# A nanobody against a Calditrichota core-binding domain protein

The target was the core-binding (CB) domain-containing protein of a Calditrichota bacterium.

Target sequence: MNSYELINSYLDYLYHHQYPSQIIERRELTFNRFLKTYGELNHANIIDFMAANDFLRRRTYNLLKIDLICLLSFLRHHMLIDDSLFRQIDKEIDGF

Starting nanobody, numbered sequentially along the chain: QVQLQESGGGVVGPGGSLRLACAFSGRPASEFAAAWFRQTPGEERDFVAAIGRSGLATSYGDFVEGRFTITRDNAKNTVNLQMNFLKPEDTADYYCAAKRKGPDGTTEEYWGQGTQVTVSS

Co-folded model of the target and the binder:
């Protein structure tokens, strides 16, 4: 699956499980901005994205980190990314 | 030893433009995510703009309203802020900051000494 399909699969999951619309909308905007910037969801791009946003206010940065971690946790749970990729990113952004 | 040196500040009329530069020494700028902040006397520093190590990801403070553009020039070892349509409320000291992960996983953070931007009629 390409990165657009992975993100759309996650957003469809959120919708199907009746997550609040504000959460779905925020995550959709975040991940669409990510894909517009980078084109691919991979280790290097994720770390660069988080580093560029690390200068934001702590609450804003923490929400971004939570949204990204939730996406990656979903993809790992459905075997769409390797467990090693998840652990590597988690270590580099100071974990959960 | 990493050092950041800002330049390009000055006095300009409303609606004018300035280009700030943050020169890195001691290490390549490409190792760092970088940002600009600004500060007026007696207030906390406000976030202006940030750029990732690759130069692709950028973010801006709400007050920028599309008027400023952050870029990096790895050949010159600089991070730059193009400031257009300047307003009197943009008058401040502008500071460059840079961050990277150190070998032990801790965040290394560096700041320049600032450059003054004054917008007056």
């Amino acid at each position: 699956m390409n990165s657009y399909e992975l993100i759309n699969s996650y957003l469809d999951y959120l919708y199907h499980h009746q997550y609040p619309s504000q959460i779905i909308e925020r995550r959709e905007l975040t991940f669409n901005r990510f894909l517009k910037t980078y084109g691919e969801l991979n280790h290097a791009n994720i770390i660069d994205f988080m580093a560029a946003n690390d200068f934001l206010r702590r609450r804003t940065y923490n929400l971004l980190k939570i949204d990204l971690i939730c996406l990656l946790s979903f993809l790992r749970h459905h075997m769409l990314i390797d467990d090693s990729l998840f652990r590597q990113i988690d270590k580099e952004i100071d974990g959960f | 030893q990493v050092q950041l040196q800002e330049s390009g500040g000055g006095v300009v009329g409303p609606g004018g433009s300035l280009r700030l530069a943050c020169a890195f020494s001691g290490r390549p700028a490409s190792e760092f995510a970088a940002a600009w902040f600004r500060q007026t006397p007696g207030e906390e520093r406000d976030f202006v703009a940030a750029i990732g190590r690759s130069g692709l990801a950028t973010s801006y403070g709400d007050f920028v309203e599309g008027r400023f553009t952050i870029t990096r020039d790895n050949a010159k070892n600089t991070v730059n802020l193009q400031m257009n349509f300047l307003k009197p409320e943009d008058t401040a000291d502008y500071y460059c900051a840079a961050k990277r992960k150190g070998p032990d996983g801790t965040t290394e953070e560096y700041w320049g000494q600032g450059t003054q931007v004054t917008v007056s009629s």

All structures and effects on binding were computed by a predictive model, and none was measured.

## CDR2 and the neighbouring CDR1

The first step was S54Y in CDR2, and the starting nanobody was predicted to remain the better binder. Its S54 had hydrogen-bonded to target D48 through both backbone and side chain. With tyrosine, the complex could not be modelled reliably, perhaps because the ring displaced a closely fitted hydroxyl.

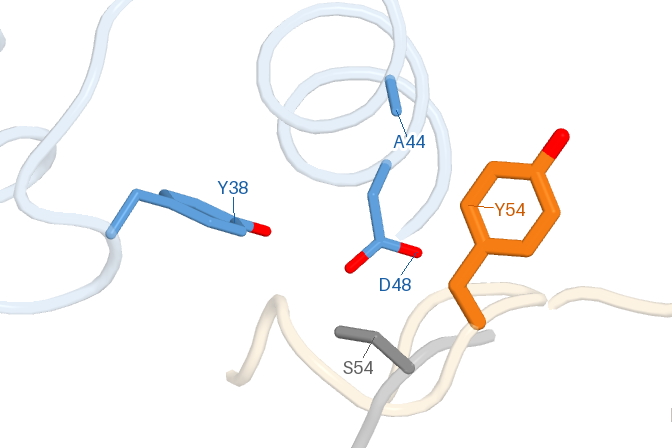
S54Y near target Y38, A44 and D48, with the old side chain in gray, the new one in orange and target residues in blue. Only one of the repeated predictions is pictured each time, with dashes for its possible hydrogen bonds; some don't hold up in repeat predictions, and the text doesn't count them.

Relative to the parent sequence, meaning the best design so far, A34M in CDR1 gave an about equivalent predicted binder. Alanine and methionine both only grazed target F55. A new contact between binder K101 and target G95 brought no clear benefit, and the mutation was not kept.

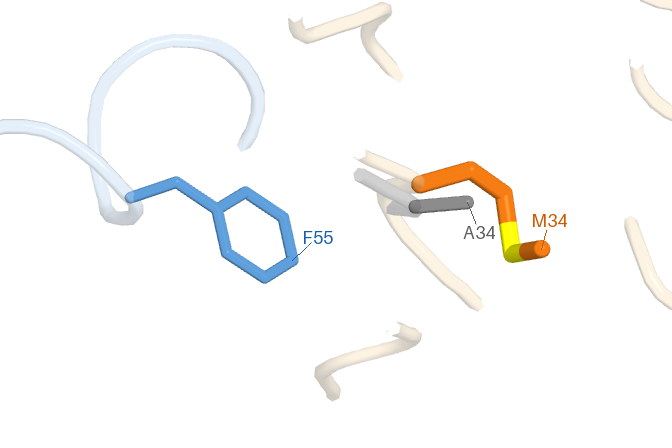
A34M beside target F55.

Under A50V, I51S and G52D together, predicted binding was impaired. Binder A50 had rested against target F55, while I51 and G52 had brushed target A52, and G52 also target D48. No dependable binding geometry remained. Repulsion between the aspartates was plausible, but this step could not separate the three mutations.

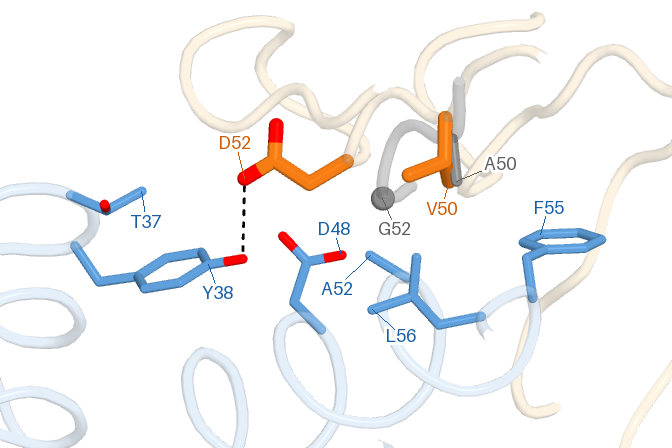
G52D and A50V among target Y38, D48, A52 and F55.

With S59L in CDR2, the parent sequence was predicted to be far outperformed. Serine had scarcely reached target A52, N53 and L56, whereas leucine packed against the latter two, and binder A33 gained contact with target F55. The longer, nonpolar side chain probably covered surface that serine had left exposed. S59L was carried forward.

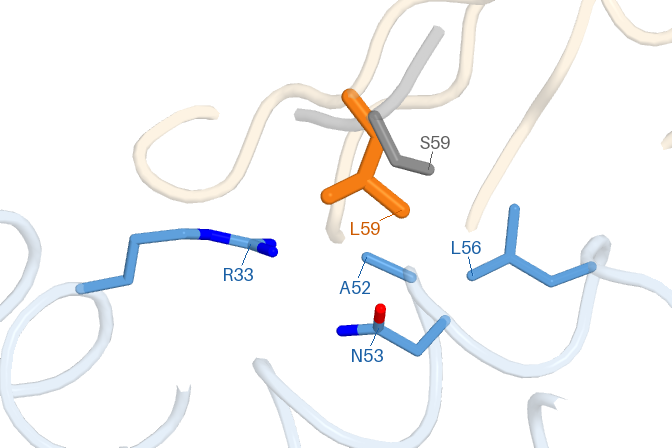
S59L beside target A52, N53 and L56.

Relative to this new parent, G52S made the nanobody a better predicted binder. Glycine had only skimmed target D48 and A52, but serine lay against D48 and hydrogen-bonded to it. A small hydroxyl donor evidently suited this carboxylate, which binder R53 and S54 already engaged. G52S was also kept.

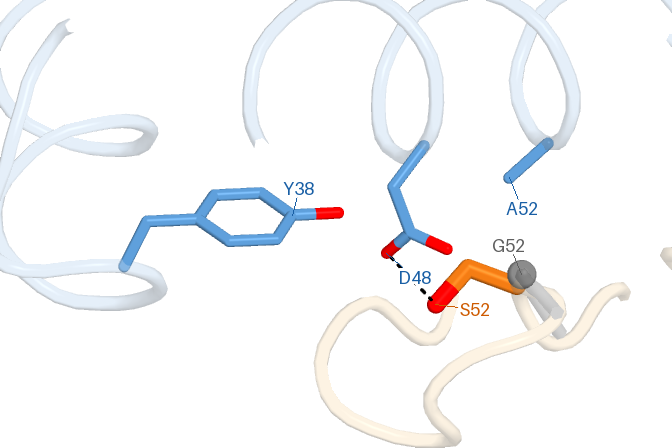
G52S near target Y38, D48 and A52.

Modelled binding under A33M in CDR1 was severely impaired. The alanine had fitted against target A51 and F55, and the methionine variant found no convincing placement. A space suited to a methyl group probably could not hold the longer chain.

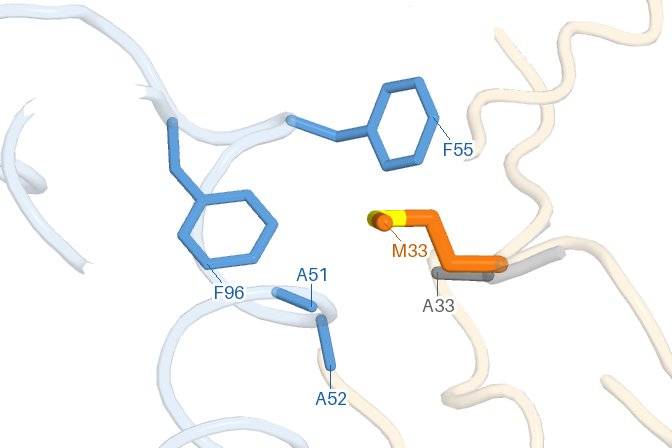
A33M among target A51, A52, F55 and F96.

## Polar contacts of CDR2 and CDR3

When S52D, L56R and T107H were combined, the parent sequence was predicted to be much the better binder. The mutations replaced the binder's partners for target D48, Y38 and the G95 backbone, respectively, and left the complex poorly defined. An acid beside D48 was again suspect, although any of the three could have contributed.

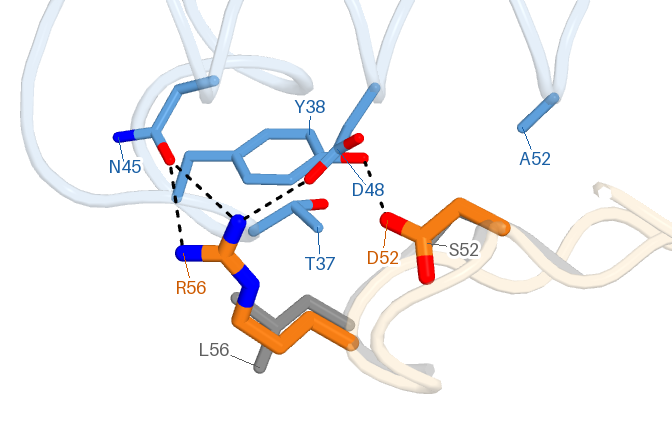
S52D and L56R near target Y38, D48 and A52.

Relative to the parent, T107D in CDR3 gave a roughly equivalent predicted binder and was not adopted. The threonine's hydrogen bond to the backbone of target G95 disappeared, as did the packing of binder K101 against target F96. Both contacts therefore seemed dispensable.

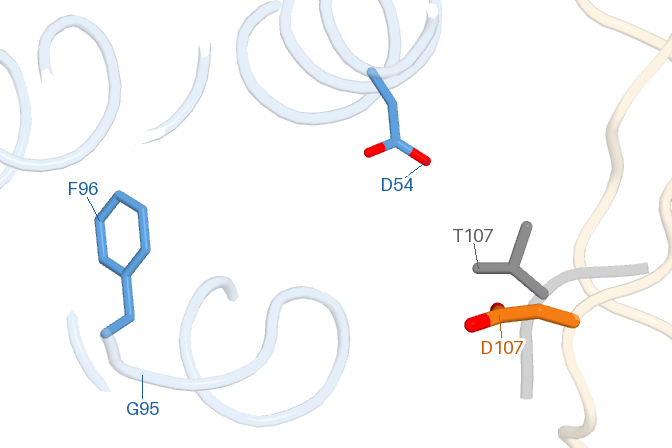
T107D near target D54, G95 and F96.

Predicted binding under R100A, also in CDR3, was essentially preserved. Neither arginine nor alanine made lasting contact with the target, which probably explained why losing the charge mattered so little. The parent retained R100.

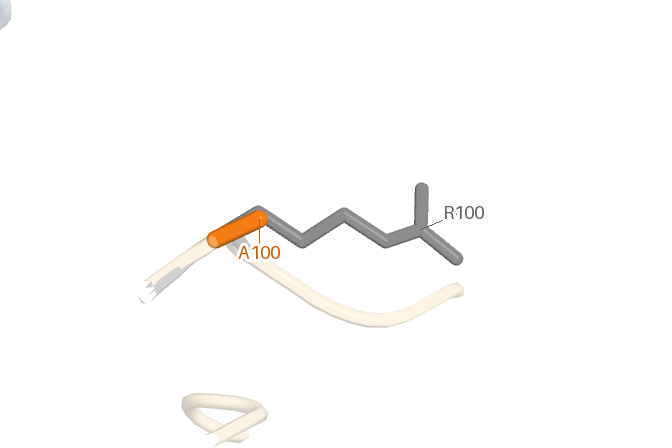
R100A, with no target residue near enough to draw.

## The surface around target A52 and F55

With A35L in CDR1, the nanobody was expected to fall far behind its parent. Binder A35 had lain against target F55, as had framework F37 and F47. The leucine variant had no reliable bound arrangement, suggesting that its branched side chain took space the target's ring needed.

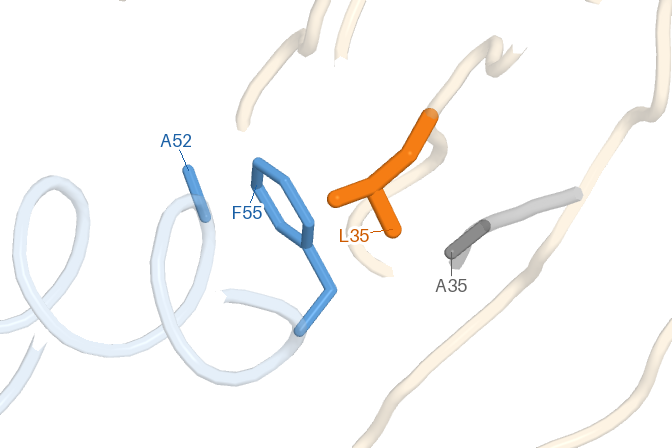
A35L beside target A52 and F55.

Compared with the parent, A50M in CDR2 produced a far poorer predicted binder. Alanine had touched target A52 and F55 only lightly in that model, yet with methionine the nanobody could not be placed with confidence. Light contact apparently did not mean room for a long side chain.

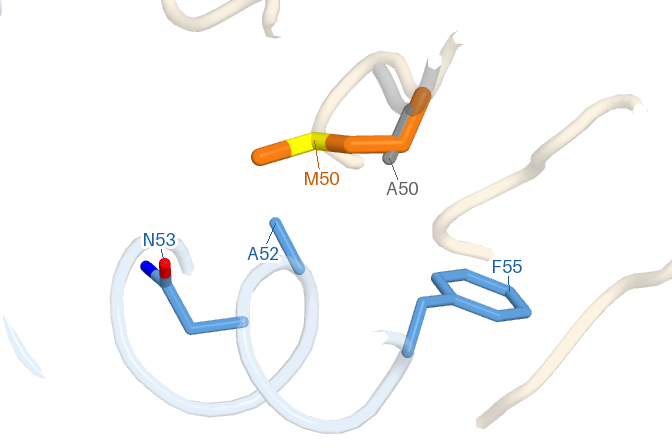
A50M near target A52, N53 and F55.

Computed binding under L59F was impaired. In the parent, this leucine packed against target A52, N53 and L56. Phenylalanine kept the first two but exchanged target L56 for F49. Since both side chains were nonpolar, the branched shape probably fitted better than the flat ring, and leucine stayed.

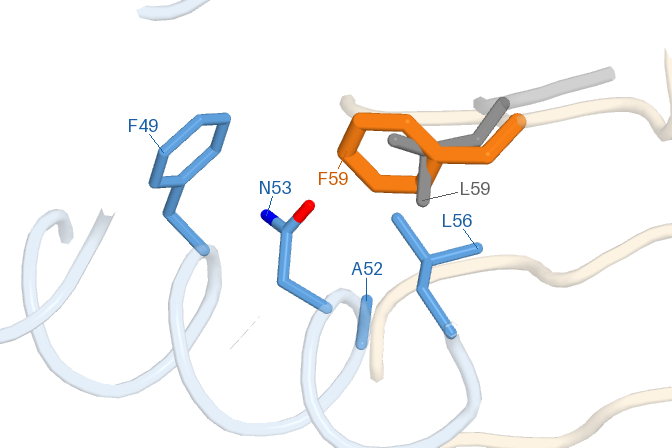
L59F among target F49, A52, N53 and L56.

Against S52Y, A98Y and T107S together, the parent was predicted to remain the better binder by far. Its S52 had hydrogen-bonded to target D48, A98 had grazed target F55, and T107 had bonded to the target's G95 backbone. The variant's position was uncertain. Either tyrosine might have crowded the interface, but neither was tested alone.

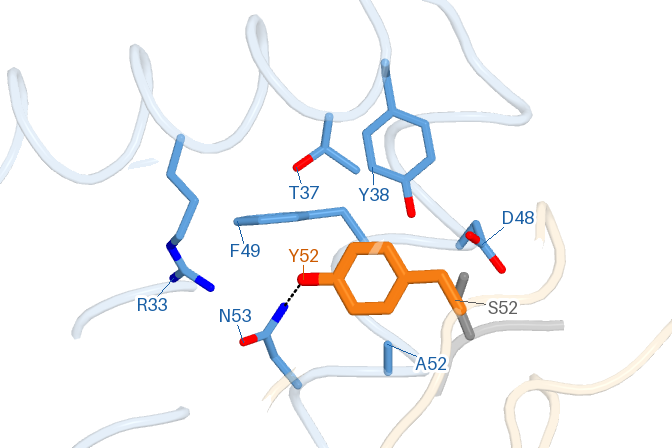
S52Y near target Y38, D48, F49 and A52.

## CDR1 and CDR2 along the target helix

Relative to the parent sequence, P28T, E31I and F32R in CDR1 made a better predicted binder. None of the original residues had held steady contact with the target, nor did T28 or I31. R32, however, packed against target A51 and F96, while binder K101 lost its contact with F96. Arginine's long reach offered an explanation, though this step did not isolate it. All three mutations were carried forward.

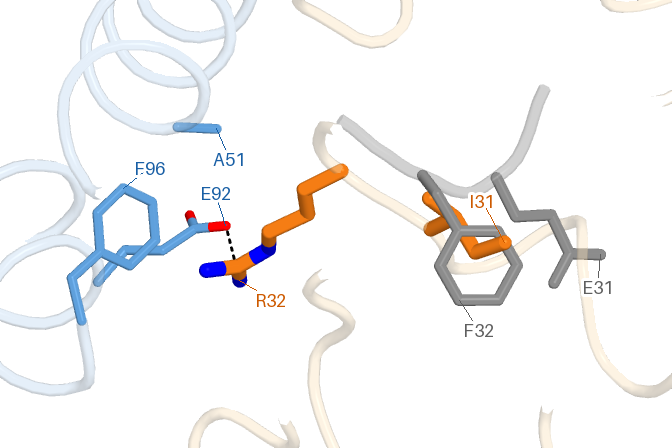
F32R and E31I with target A51, E92 and F96.

Predicted binding under S52D alone was greatly impaired. Serine had donated a hydrogen bond to target D48, and no trustworthy complex emerged with aspartate. Two adjacent negative charges were the likely cause, consistent with both earlier combinations that put aspartate here.

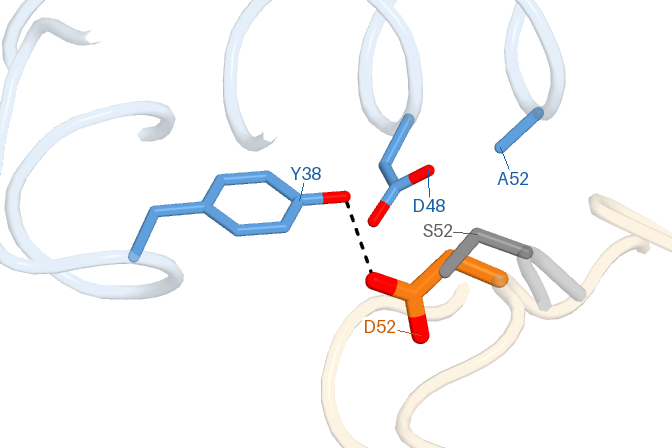
S52D beside target Y38, D48 and A52.

When A50Y was introduced, the parent was expected to be much the stronger binder. Its alanine sat against target F55, whereas the variant had no well-defined binding mode. Aromatic rings can pack favorably together, but tyrosine, like methionine, probably lacked the room.

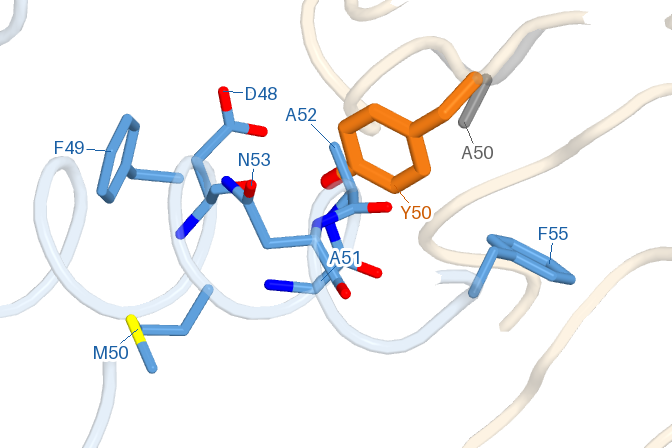
A50Y laid onto the parent's pose, near target A51, A52, N53 and F55.

Relative to the parent, A50G gave a far poorer predicted binder. Glycine lost the contact with target F55, and binder F47 no longer packed against target L56. Taken with the larger replacements, this suggested that one methyl group was the best fit tried, although glycine's flexibility may also have mattered.

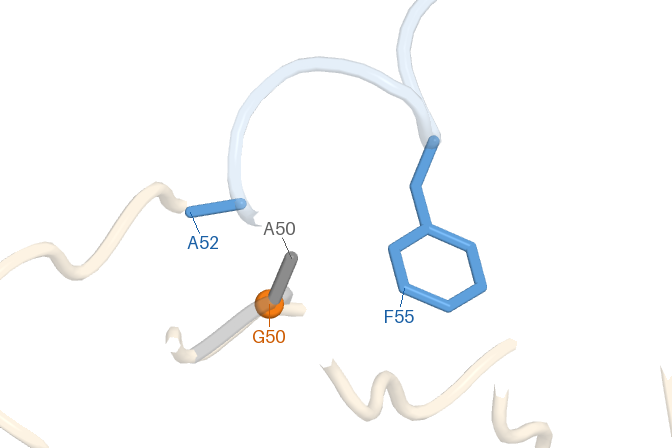
A50G beside target A52 and F55.

Modelled binding under R32T was impaired. Threonine only brushed target A51 and did not reach F96, whereas arginine had packed against both. Because binder T28 and I31 were unchanged, this step supported a contribution from R32 itself, probably through its length, and arginine was retained.

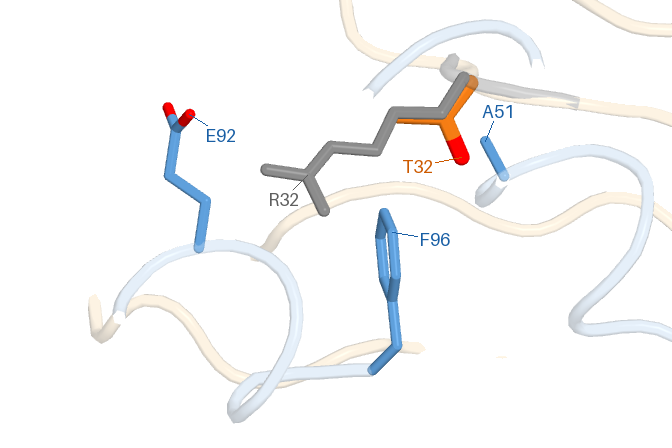
R32T near target A51, E92 and F96.

## The interface as a whole

The best design combined P28T, E31I, F32R, G52S and S59L. It was predicted to bind far better than the starting nanobody, and its interface was modelled with confidence.

Final sequence: QVQLQESGGGVVGPGGSLRLACAFSGRTASIRAAAWFRQTPGEERDFVAAISRSGLATLYGDFVEGRFTITRDNAKNTVNLQMNFLKPEDTADYYCAAKRKGPDGTTEEYWGQGTQVTVSS

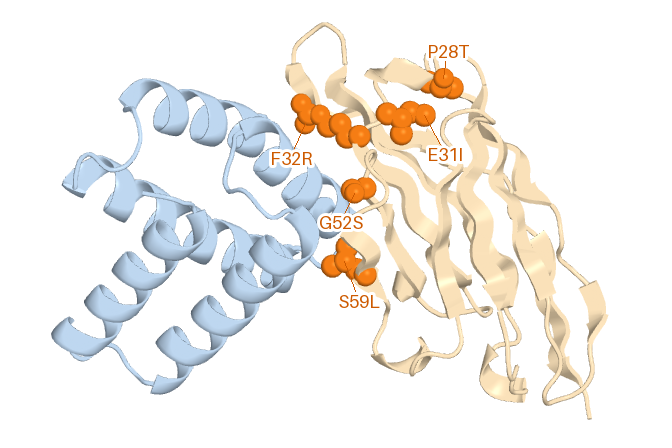
The final complex, with the target in pale blue, the binder in pale orange and side chains that differ from the start as orange spheres.

The predictions favored a close-fitting nonpolar seat for target F55, built from binder A33, A35 and A50 with framework F37 and F47. Around target D48, they favored small hydrogen-bond donors, namely serines at binder positions 52 and 54, supported by the backbone of R53. Longer side chains were preferred at two binder positions: leucine at 59, against target A52 and N53, and arginine at 32, against target A51 and F96.

Binder L56 packed against target Y38 and binder K99 formed a salt bridge with target D54, but neither contribution was tested separately. Binder positions 34, 100 and 107 tolerated the single mutations tried. The predictions argued against enlarging the binder's alanines at 33, 35 and 50, removing the methyl at 50, shortening R32, placing aromatic rings at 54 or 59, and setting an acid at 52 opposite target D48.